The target was ubiquitin-like protein 5.

Target sequence: MIEVVCNDRLGKKVRVKCNTDDTIGDLKKLIAAQTGTRWNKIVLKKWYTIFKDHVSLGDCILFLTFVKGFIYLNEIHDGMNLELYYQ

Starting minibinder: GLSAKAVARAIRLKKEVKRELKKRLKEKLAKKGLMSEKEINLLVDEMINNYSDENFLEVIDKYKKEGGSEEKGKELFVERVVEIIVKVNQ

Modelled complex:
């Protein structure tokens, strides 16, 4: 179980508990349930990357590990922070 | 800290890795319109610059241990980074 923090353009944070084998699409549905929005209008982005619905959160964590200059996955102590946009 | 020899090694390896990452990612992503060449340049530069020289040598040495030589370790690191960046963008 991990916590993902999604930050929108207004500075509002959406915090979601999920599993590393969940997908970005699953995360969008959880965000939608919390915010009253439609999941297919949600865009999740970080580090010049718009994450596709089928991508696992474990792969997103591995991507962030490399981009942040970490050697080991457990060095990501703050959980995962994503940029949240609506289309 | 690091010795002068280790700093020089880190500087050289970072430059080589940046060049190879940019080359491969432009081929796999920019030609398909998935990420622009400008975004690839920024991502690669920021990623490698986020490693301290010490941490960069440590991650390369981790792959060197797996690959049997520094050159093979560098190649394995590049392959793994390209693989995950492409995977999350496709």
């Amino acid at each position: 179980m991990i916590e993902v923090v999604c930050n929108d353009r207004l500075g509002k944070k959406v915090r979601v508990k999920c599993n590393t084998d969940d997908t970005i699409g699953d995360l969008k549905k959880l965000i939608a349930a919390q915010t009253g929005t439609r999941w297919n209008k949600i865009v999740l982005k970080k580090w010049y990357t718009i994450f596709k619905d089928h991508v696992s959160l474990g792969d997103c964590i591995l991507f962030l590990t490399f981009v942040k200059g970490f050697i080991y996955l457990n060095e990501i102590h703050d959980g995962m922070n994503l940029e949240l946009y609506y289309q | 800290g690091l010795s002068a020899k280790a700093v020089a090694r880190a500087i050289r390896l970072k430059k080589e890795v940046k060049r190879e990452l940019k080359k491969r990612l432009k081929e796999k992503l920019a030609k398909k319109g998935l990420m622009s060449e400008k975004e690839i340049n920024l991502l690669v530069d920021e990623m490698i610059n986020n490693y301290s020289d010490e941490n960069f040598l440590e991650v390369i040495d981790k792959y060197k241990k797996e690959g049997g030589s520094e050159e093979k370790g560098k190649e394995l690191f590049v392959e793994r980074v390209v693989e995950i960046i492409v995977k999350v963008n496709q």

All structures and binding effects described here were computed, not measured.

## Step 1: positions 80 and 87

Together, p.Arg80Trp and p.Lys87Val in binder helix 4 were predicted to diminish binding relative to the starting design, which remained the reference. Tryptophan lay against target Phe66, as arginine had. Valine still touched target Asp59 but could not replace the lysine's salt bridge to it. Losing that charge pair was a plausible cost, although neither mutation was tried alone.

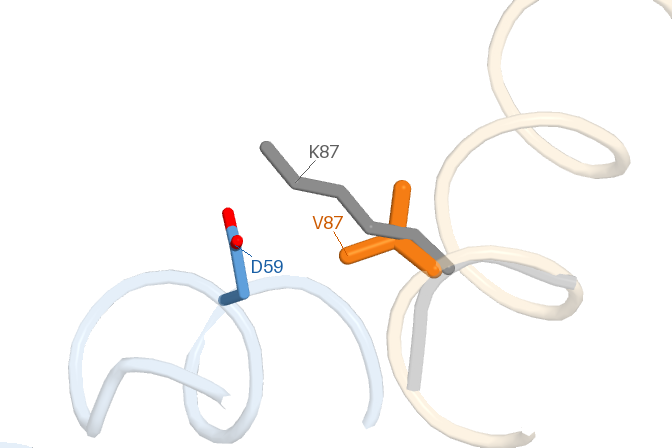
Binder p.Lys87Val beside target Asp59, with the old side chain in gray, the new one in orange and the target in blue. These views use one predicted model apiece and draw its polar contacts as dashes; the text follows the consensus of the predictions, so the two can differ.

## Step 2: position 51

The mutation p.Tyr51Ala, in the loop between binder helices 2 and 3, was predicted to be deleterious and was dropped. Tyrosine had rested on target Gly69 and hydrogen-bonded to the backbone of target Phe70. Alanine only grazed target Gly69 and Ile71, suggesting that a methyl group offered too little reach and no substitute for the bond.

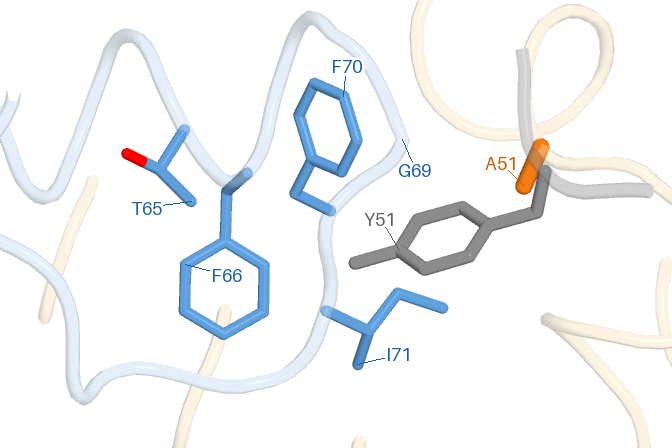
Binder p.Tyr51Ala with target Gly69, Phe70 and Ile71.

## Step 3: positions 51 and 89

For p.Tyr51Ile in the same loop, combined with p.Asn89Tyr in binder helix 4, the predicted effect was strongly negative. In the reference, binder Tyr51 bonded to the target backbone and binder Asn89 touched target Thr49. The mutant could not be placed reliably on the target, so its contacts were unknown and neither mutation could be singled out. Both were discarded.

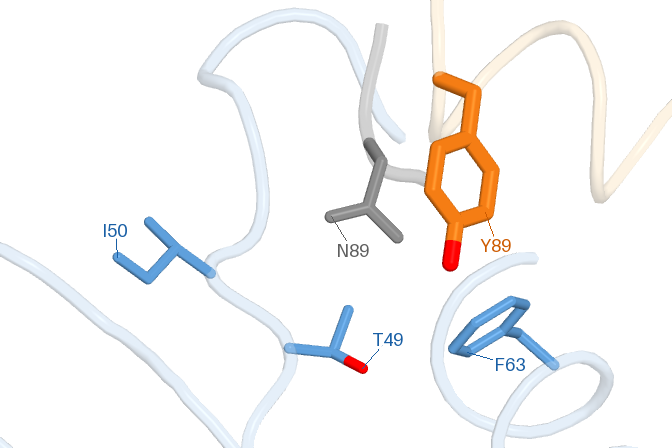
Binder p.Asn89Tyr with target Thr49, Ile50 and Phe63.

## Step 4: positions 85 and 88

The helix 4 pair p.Ile85Thr and p.Val88Ile was predicted to boost binding, and this design became the reference. Threonine kept the contact with target Phe63. At binder position 88, isoleucine retained target Phe51, Asp59 and Phe63, gave up Val55 and reached Thr49 and Cys60. Its extra carbon may have filled this partly aromatic patch better, though the two mutations were not separated.

Elsewhere, binder Lys62 gained a hydrogen bond to the backbone of target Ile71, and binder Leu43 and Tyr51 settled against target Phe63 and Phe70, respectively.

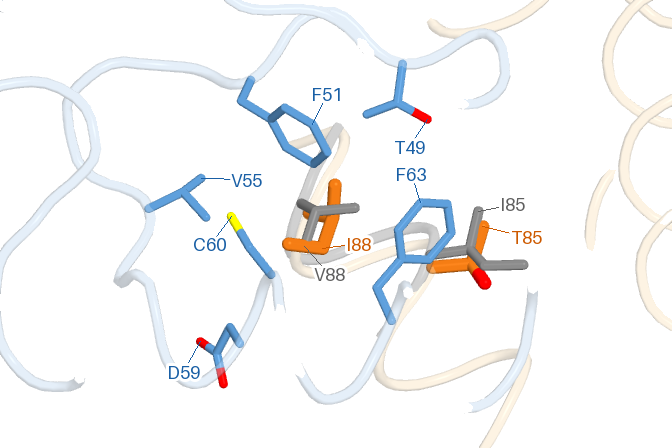
Binder p.Val88Ile and p.Ile85Thr with target Thr49, Phe51, Val55, Asp59, Cys60 and Phe63.

## Step 5: position 47

In binder helix 2, p.Met47Ile was predicted to diminish binding sharply, so methionine stayed. It had spanned target Phe66 and Val67, whereas isoleucine met only Val67. Binder Leu43 also lost target Tyr48 and Val67, and binder Glu46 lost its hydrogen bond to that tyrosine. A long, flexible side chain apparently fitted here better than a shorter, branched one.

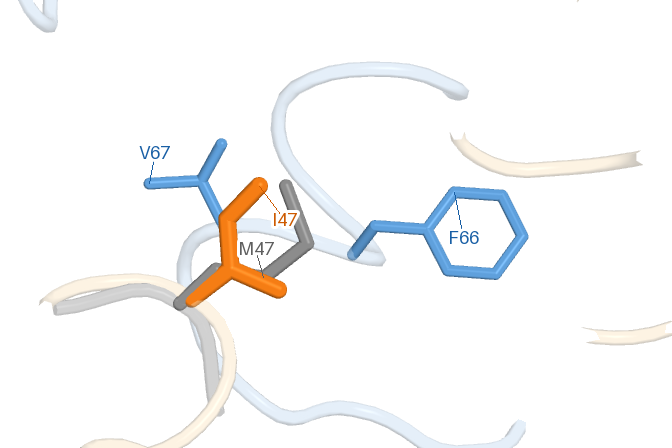
Binder p.Met47Ile beside target Phe66 and Val67.

## Step 6: position 34

The binder loop mutation p.Leu34Trp was predicted to be neutral and was not carried forward. Leucine had only brushed target Lys52, and tryptophan found no lasting partner, consistent with a position at the fringe of the interface.

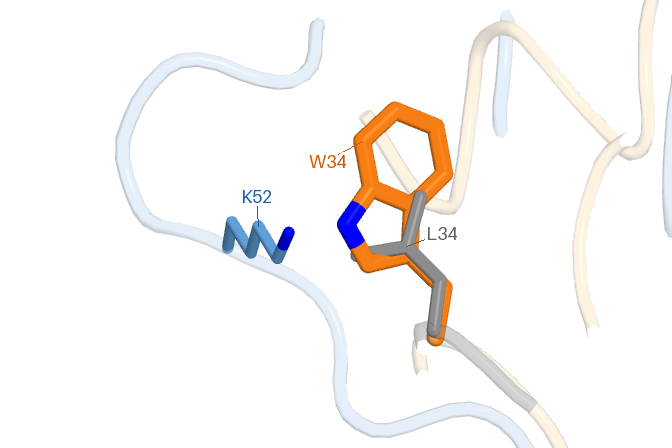
Binder p.Leu34Trp with target Lys52.

## Step 7: position 50

The predicted effect of p.Asn50Glu in binder helix 2 was negative, leaving the reference unchanged. Asparagine had hydrogen-bonded to the backbone of target Val67 while leaning on Lys68. Glutamate touched target Trp47 and Lys68 but lacked the bond. Unlike an amide, a carboxylate cannot donate a hydrogen bond to a backbone carbonyl, which may explain the result.

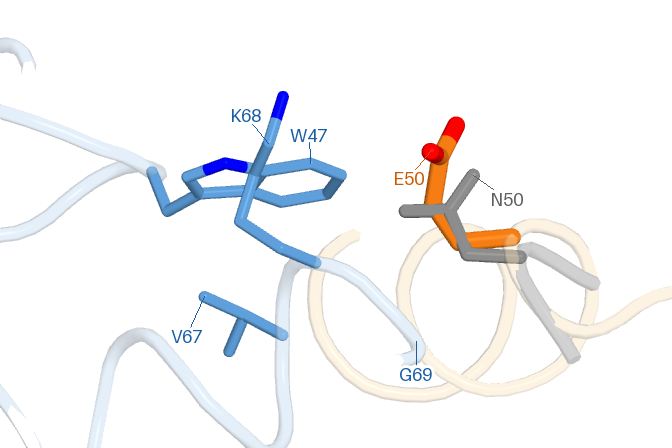
Binder p.Asn50Glu with target Trp47, Val67, Lys68 and Gly69.

## Step 8: position 55

In binder helix 3, p.Asn55Glu was predicted to be strongly deleterious and was not kept. Both side chains touched target Ile71, so the direct contact did not explain the drop. However, binder Leu43, Asn50 and Tyr51 lost their packing against target Tyr48, Lys68 and Phe70, respectively. The longer, charged residue may have unsettled the surrounding fit.

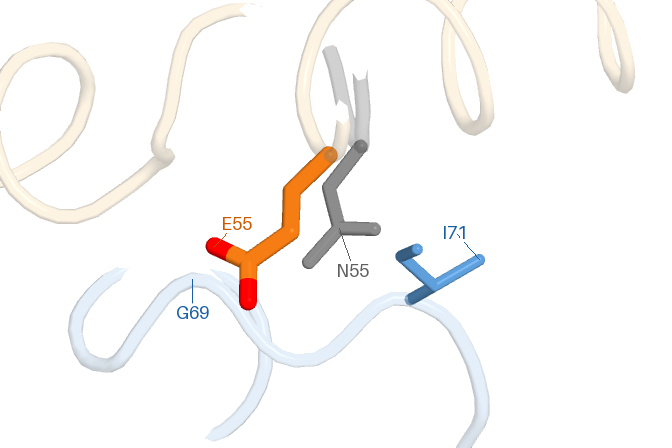
Binder p.Asn55Glu beside target Gly69 and Ile71.

## Step 9: positions 50 and 89

Combining p.Asn50Tyr in helix 2 with p.Asn89Glu in helix 4 was predicted to diminish binding greatly, and the reference stood. The two binder asparagines had made hydrogen bonds involving backbone atoms, Asn50 with target Val67 and Asn89 with target Lys52. No dependable bound arrangement emerged for the mutant, leaving the cause unresolved.

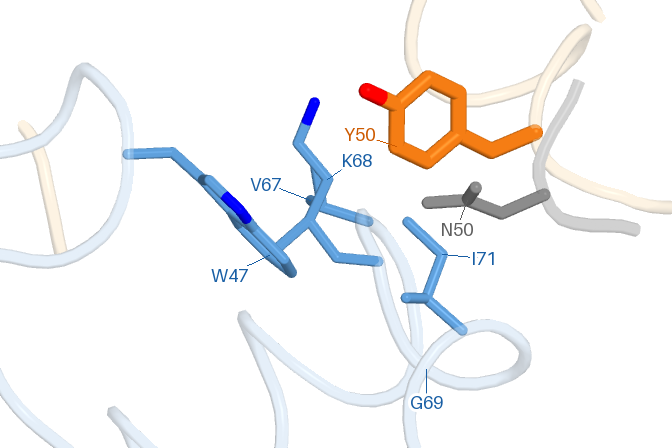
Binder p.Asn50Tyr with target Trp47, Val67, Lys68, Gly69 and Ile71.

## Step 10: position 55

With p.Asn55Phe in binder helix 3, the predicted effect was strongly negative, and asparagine was retained. The ring lay on target Gly69 and Phe70 instead of Ile71. Binder Tyr51 switched its hydrogen bond from the backbone of target Phe70 to that of Phe66, and binder Glu58 lost target Ile71. As with glutamate, a larger residue here seemed to disturb its neighbours.

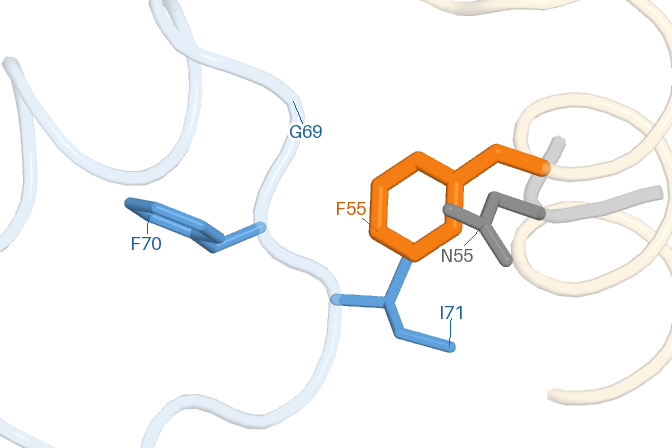
Binder p.Asn55Phe with target Gly69, Phe70 and Ile71.

## Step 11: position 46

The helix 2 mutation p.Glu46Phe was predicted to be beneficial and entered the reference. Glutamate had lain against target Trp47 and Tyr48, hydrogen-bonding to the latter. Phenylalanine kept both aromatic partners and extended to target Val67. Covering this hydrophobic surface with a ring probably outweighed losing the hydrogen bond and the contact between binder Glu39 and target Tyr48.

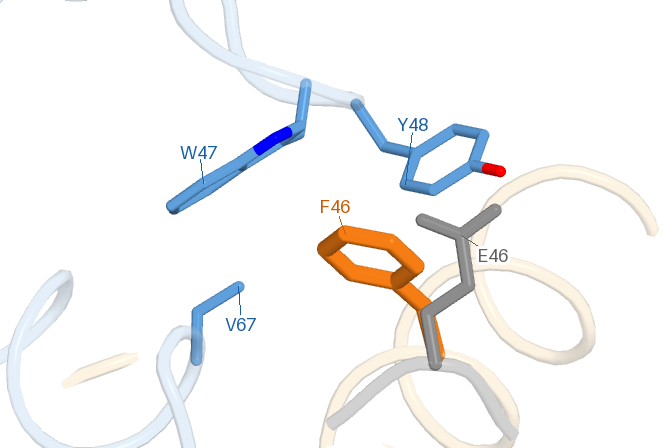
Binder p.Glu46Phe beside target Trp47, Tyr48 and Val67.

## Step 12: position 42

One turn earlier in helix 2, p.Leu42Ile was predicted to leave binding about the same, and leucine stayed. Either isomer reached target Tyr48, so the branching pattern seemed to matter little. Binder Leu43 lost its contact with that tyrosine at no evident cost.

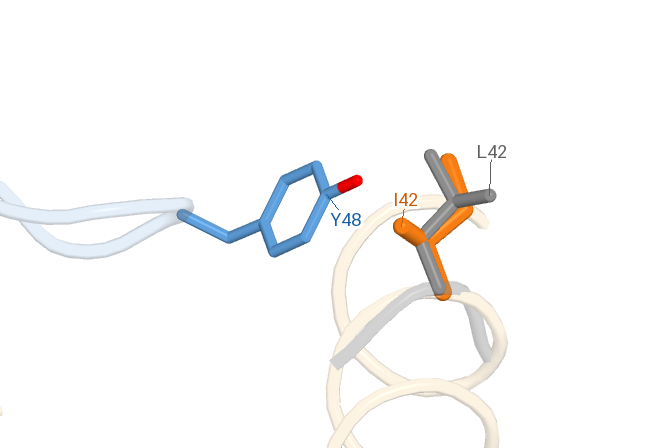
Binder p.Leu42Ile beside target Tyr48.

## Step 13: position 51

The loop mutation p.Tyr51His was predicted to be highly deleterious and was set aside. Histidine touched target Phe66 and Gly69 but lost both the packing and the backbone hydrogen bond that tyrosine had made at Phe70. The bond from binder Lys62 to target Ile71 also disappeared. Although aromatic and polar, the smaller ring apparently could not reproduce tyrosine's reach.

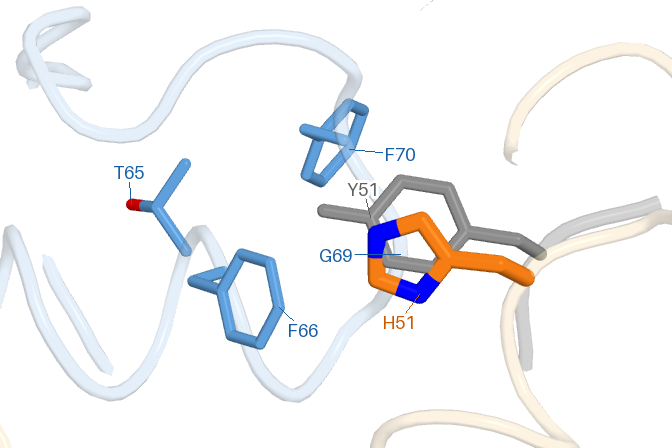
Binder p.Tyr51His with target Thr65, Phe66, Gly69 and Phe70.

## Step 14: position 51

At the same site, p.Tyr51Ser was predicted to diminish binding steeply, so tyrosine remained. Serine touched target Phe70 without bonding to its backbone and no longer rested on Gly69. Binder Asn55 left target Ile71 and bonded to the backbone of target Gly69. A hydroxyl seemed insufficient without the ring that held it out toward the target.

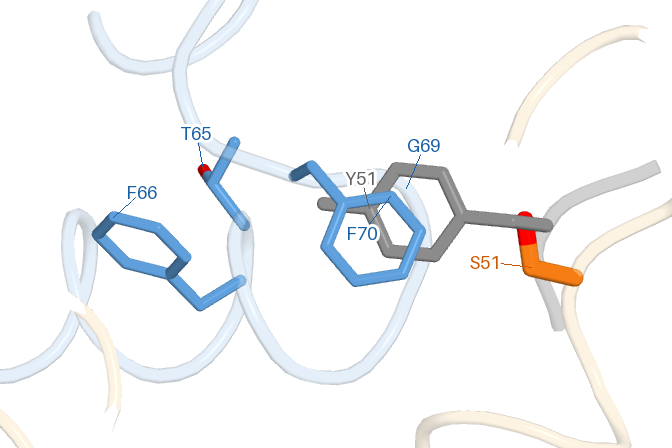
Binder p.Tyr51Ser with target Thr65, Phe66, Gly69 and Phe70.

## Step 15: positions 46 and 62

The reversion p.Phe46Glu in helix 2, paired with p.Lys62Ala in helix 3, had a strongly negative predicted effect, and neither was kept. Glutamate recovered its hydrogen bond to target Tyr48 but lost Val67. Alanine gave up the lysine's bond to the backbone of target Ile71 and its contact with Tyr72. Step 11 suggested that the reversion contributed, while the share of p.Lys62Ala was never isolated.

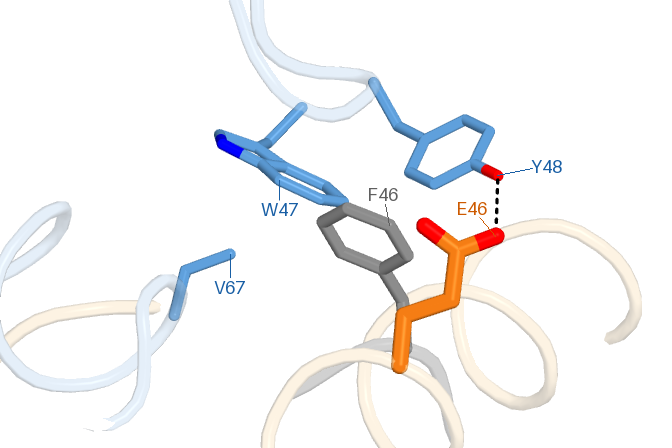
Binder p.Phe46Glu beside target Trp47, Tyr48 and Val67.

## Step 16: position 88

In binder helix 4, p.Ile88His was predicted to be severely deleterious and was discarded. Isoleucine had nestled among target Phe51, Asp59, Cys60 and Phe63. The mutant complex was too uncertain to show new contacts, but a polar, flat ring may have been a poor match for this largely nonpolar site.

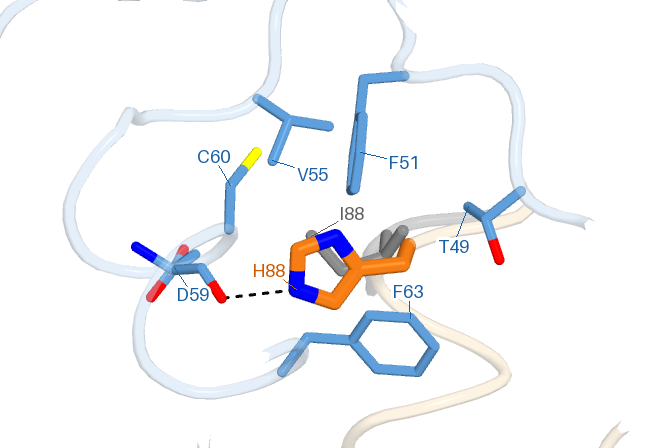
Binder p.Ile88His with target Phe51, Asp59, Cys60 and Phe63.

## Step 17: position 50

The predicted effect of p.Asn50Arg in helix 2 was strongly negative, and the reference held. Arginine touched target Val67 but lost asparagine's bond to that residue's backbone and its contact with target Lys68. Binder Lys62 also lost its bond to target Ile71. Since arginine can donate hydrogen bonds, side-chain length and geometry probably mattered here as well.

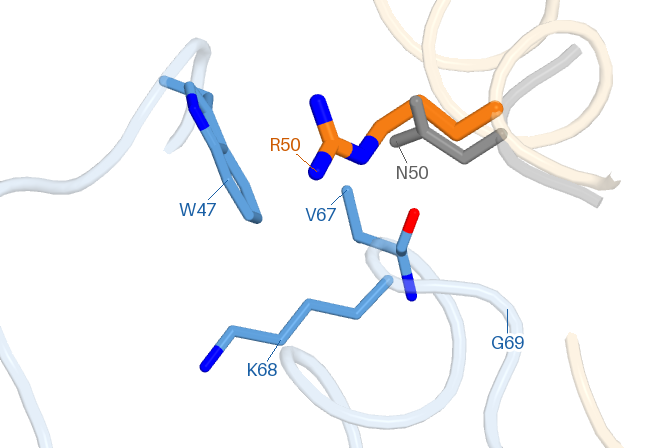
Binder p.Asn50Arg with target Trp47, Val67, Lys68 and Gly69.

## Step 18: position 53

Early in binder helix 3, p.Asp53Asn was predicted to boost binding and was adopted into the reference. Neither residue made a persistent contact with the target, so contacts did not explain the gain. Removing a negative charge might have acted indirectly, through the binder's own structure or electrostatics.

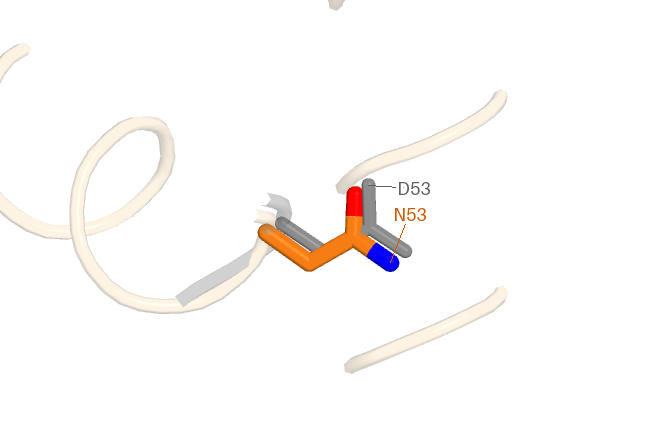
Binder p.Asp53Asn, with no target residue near enough to draw.

## Step 19: position 28

The charge reversal p.Lys28Glu in binder helix 1 was predicted to be neutral and was not retained. Neither lysine nor glutamate engaged the target steadily, which fitted a position away from the interface.

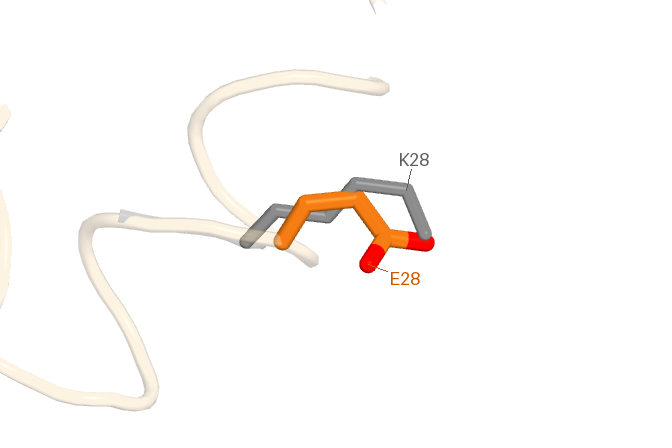
Binder p.Lys28Glu, with no target residue near enough to draw.

## The resulting design

The best design was the reference from step 18, carrying p.Glu46Phe, p.Asp53Asn, p.Ile85Thr and p.Val88Ile. Together these were predicted to boost binding greatly over the start, and the interface was modelled with confidence.

Final sequence: GLSAKAVARAIRLKKEVKRELKKRLKEKLAKKGLMSEKEINLLVDFMINNYSNENFLEVIDKYKKEGGSEEKGKELFVERVVEITVKINQ

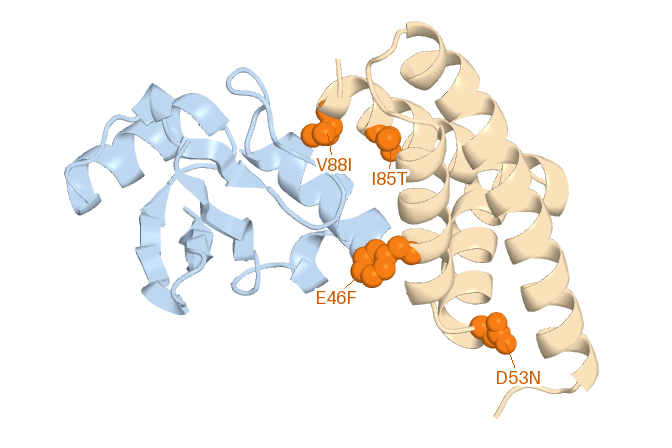
The final complex, with the target in pale blue, the binder in pale orange and side chains that differ from the start as orange spheres.

## What the predictions favored

The predictions favored well-fitted nonpolar side chains over the target's hydrophobic surface. Binder position 46 did better with phenylalanine than glutamate against target Trp47, Tyr48 and Val67, and position 47 with flexible methionine across target Phe66 and Val67. Binder Ile88, introduced alongside Thr85, covered target Phe51, Cys60 and Phe63. Binder Leu43, Phe77, Val81 and Ile84 added to this face but were never varied.

Along target Val67 to Ile71, precise polar geometry appeared to count. The favored binder residues were Asn50 and Tyr51, each bonded to the target backbone, and compact Asn55 against target Ile71. Binder Lys62, bonded to the backbone of target Ile71, and Lys87, paired with target Asp59, also looked worth keeping, though they were changed only in double mutants. Binder Asn53 was preferred to aspartate for no visible reason.

The changes to avoid in the binder, by these predictions, were smaller residues at 51, longer or bulkier ones at 50 and 55, branched isoleucine at 47 and histidine at 88.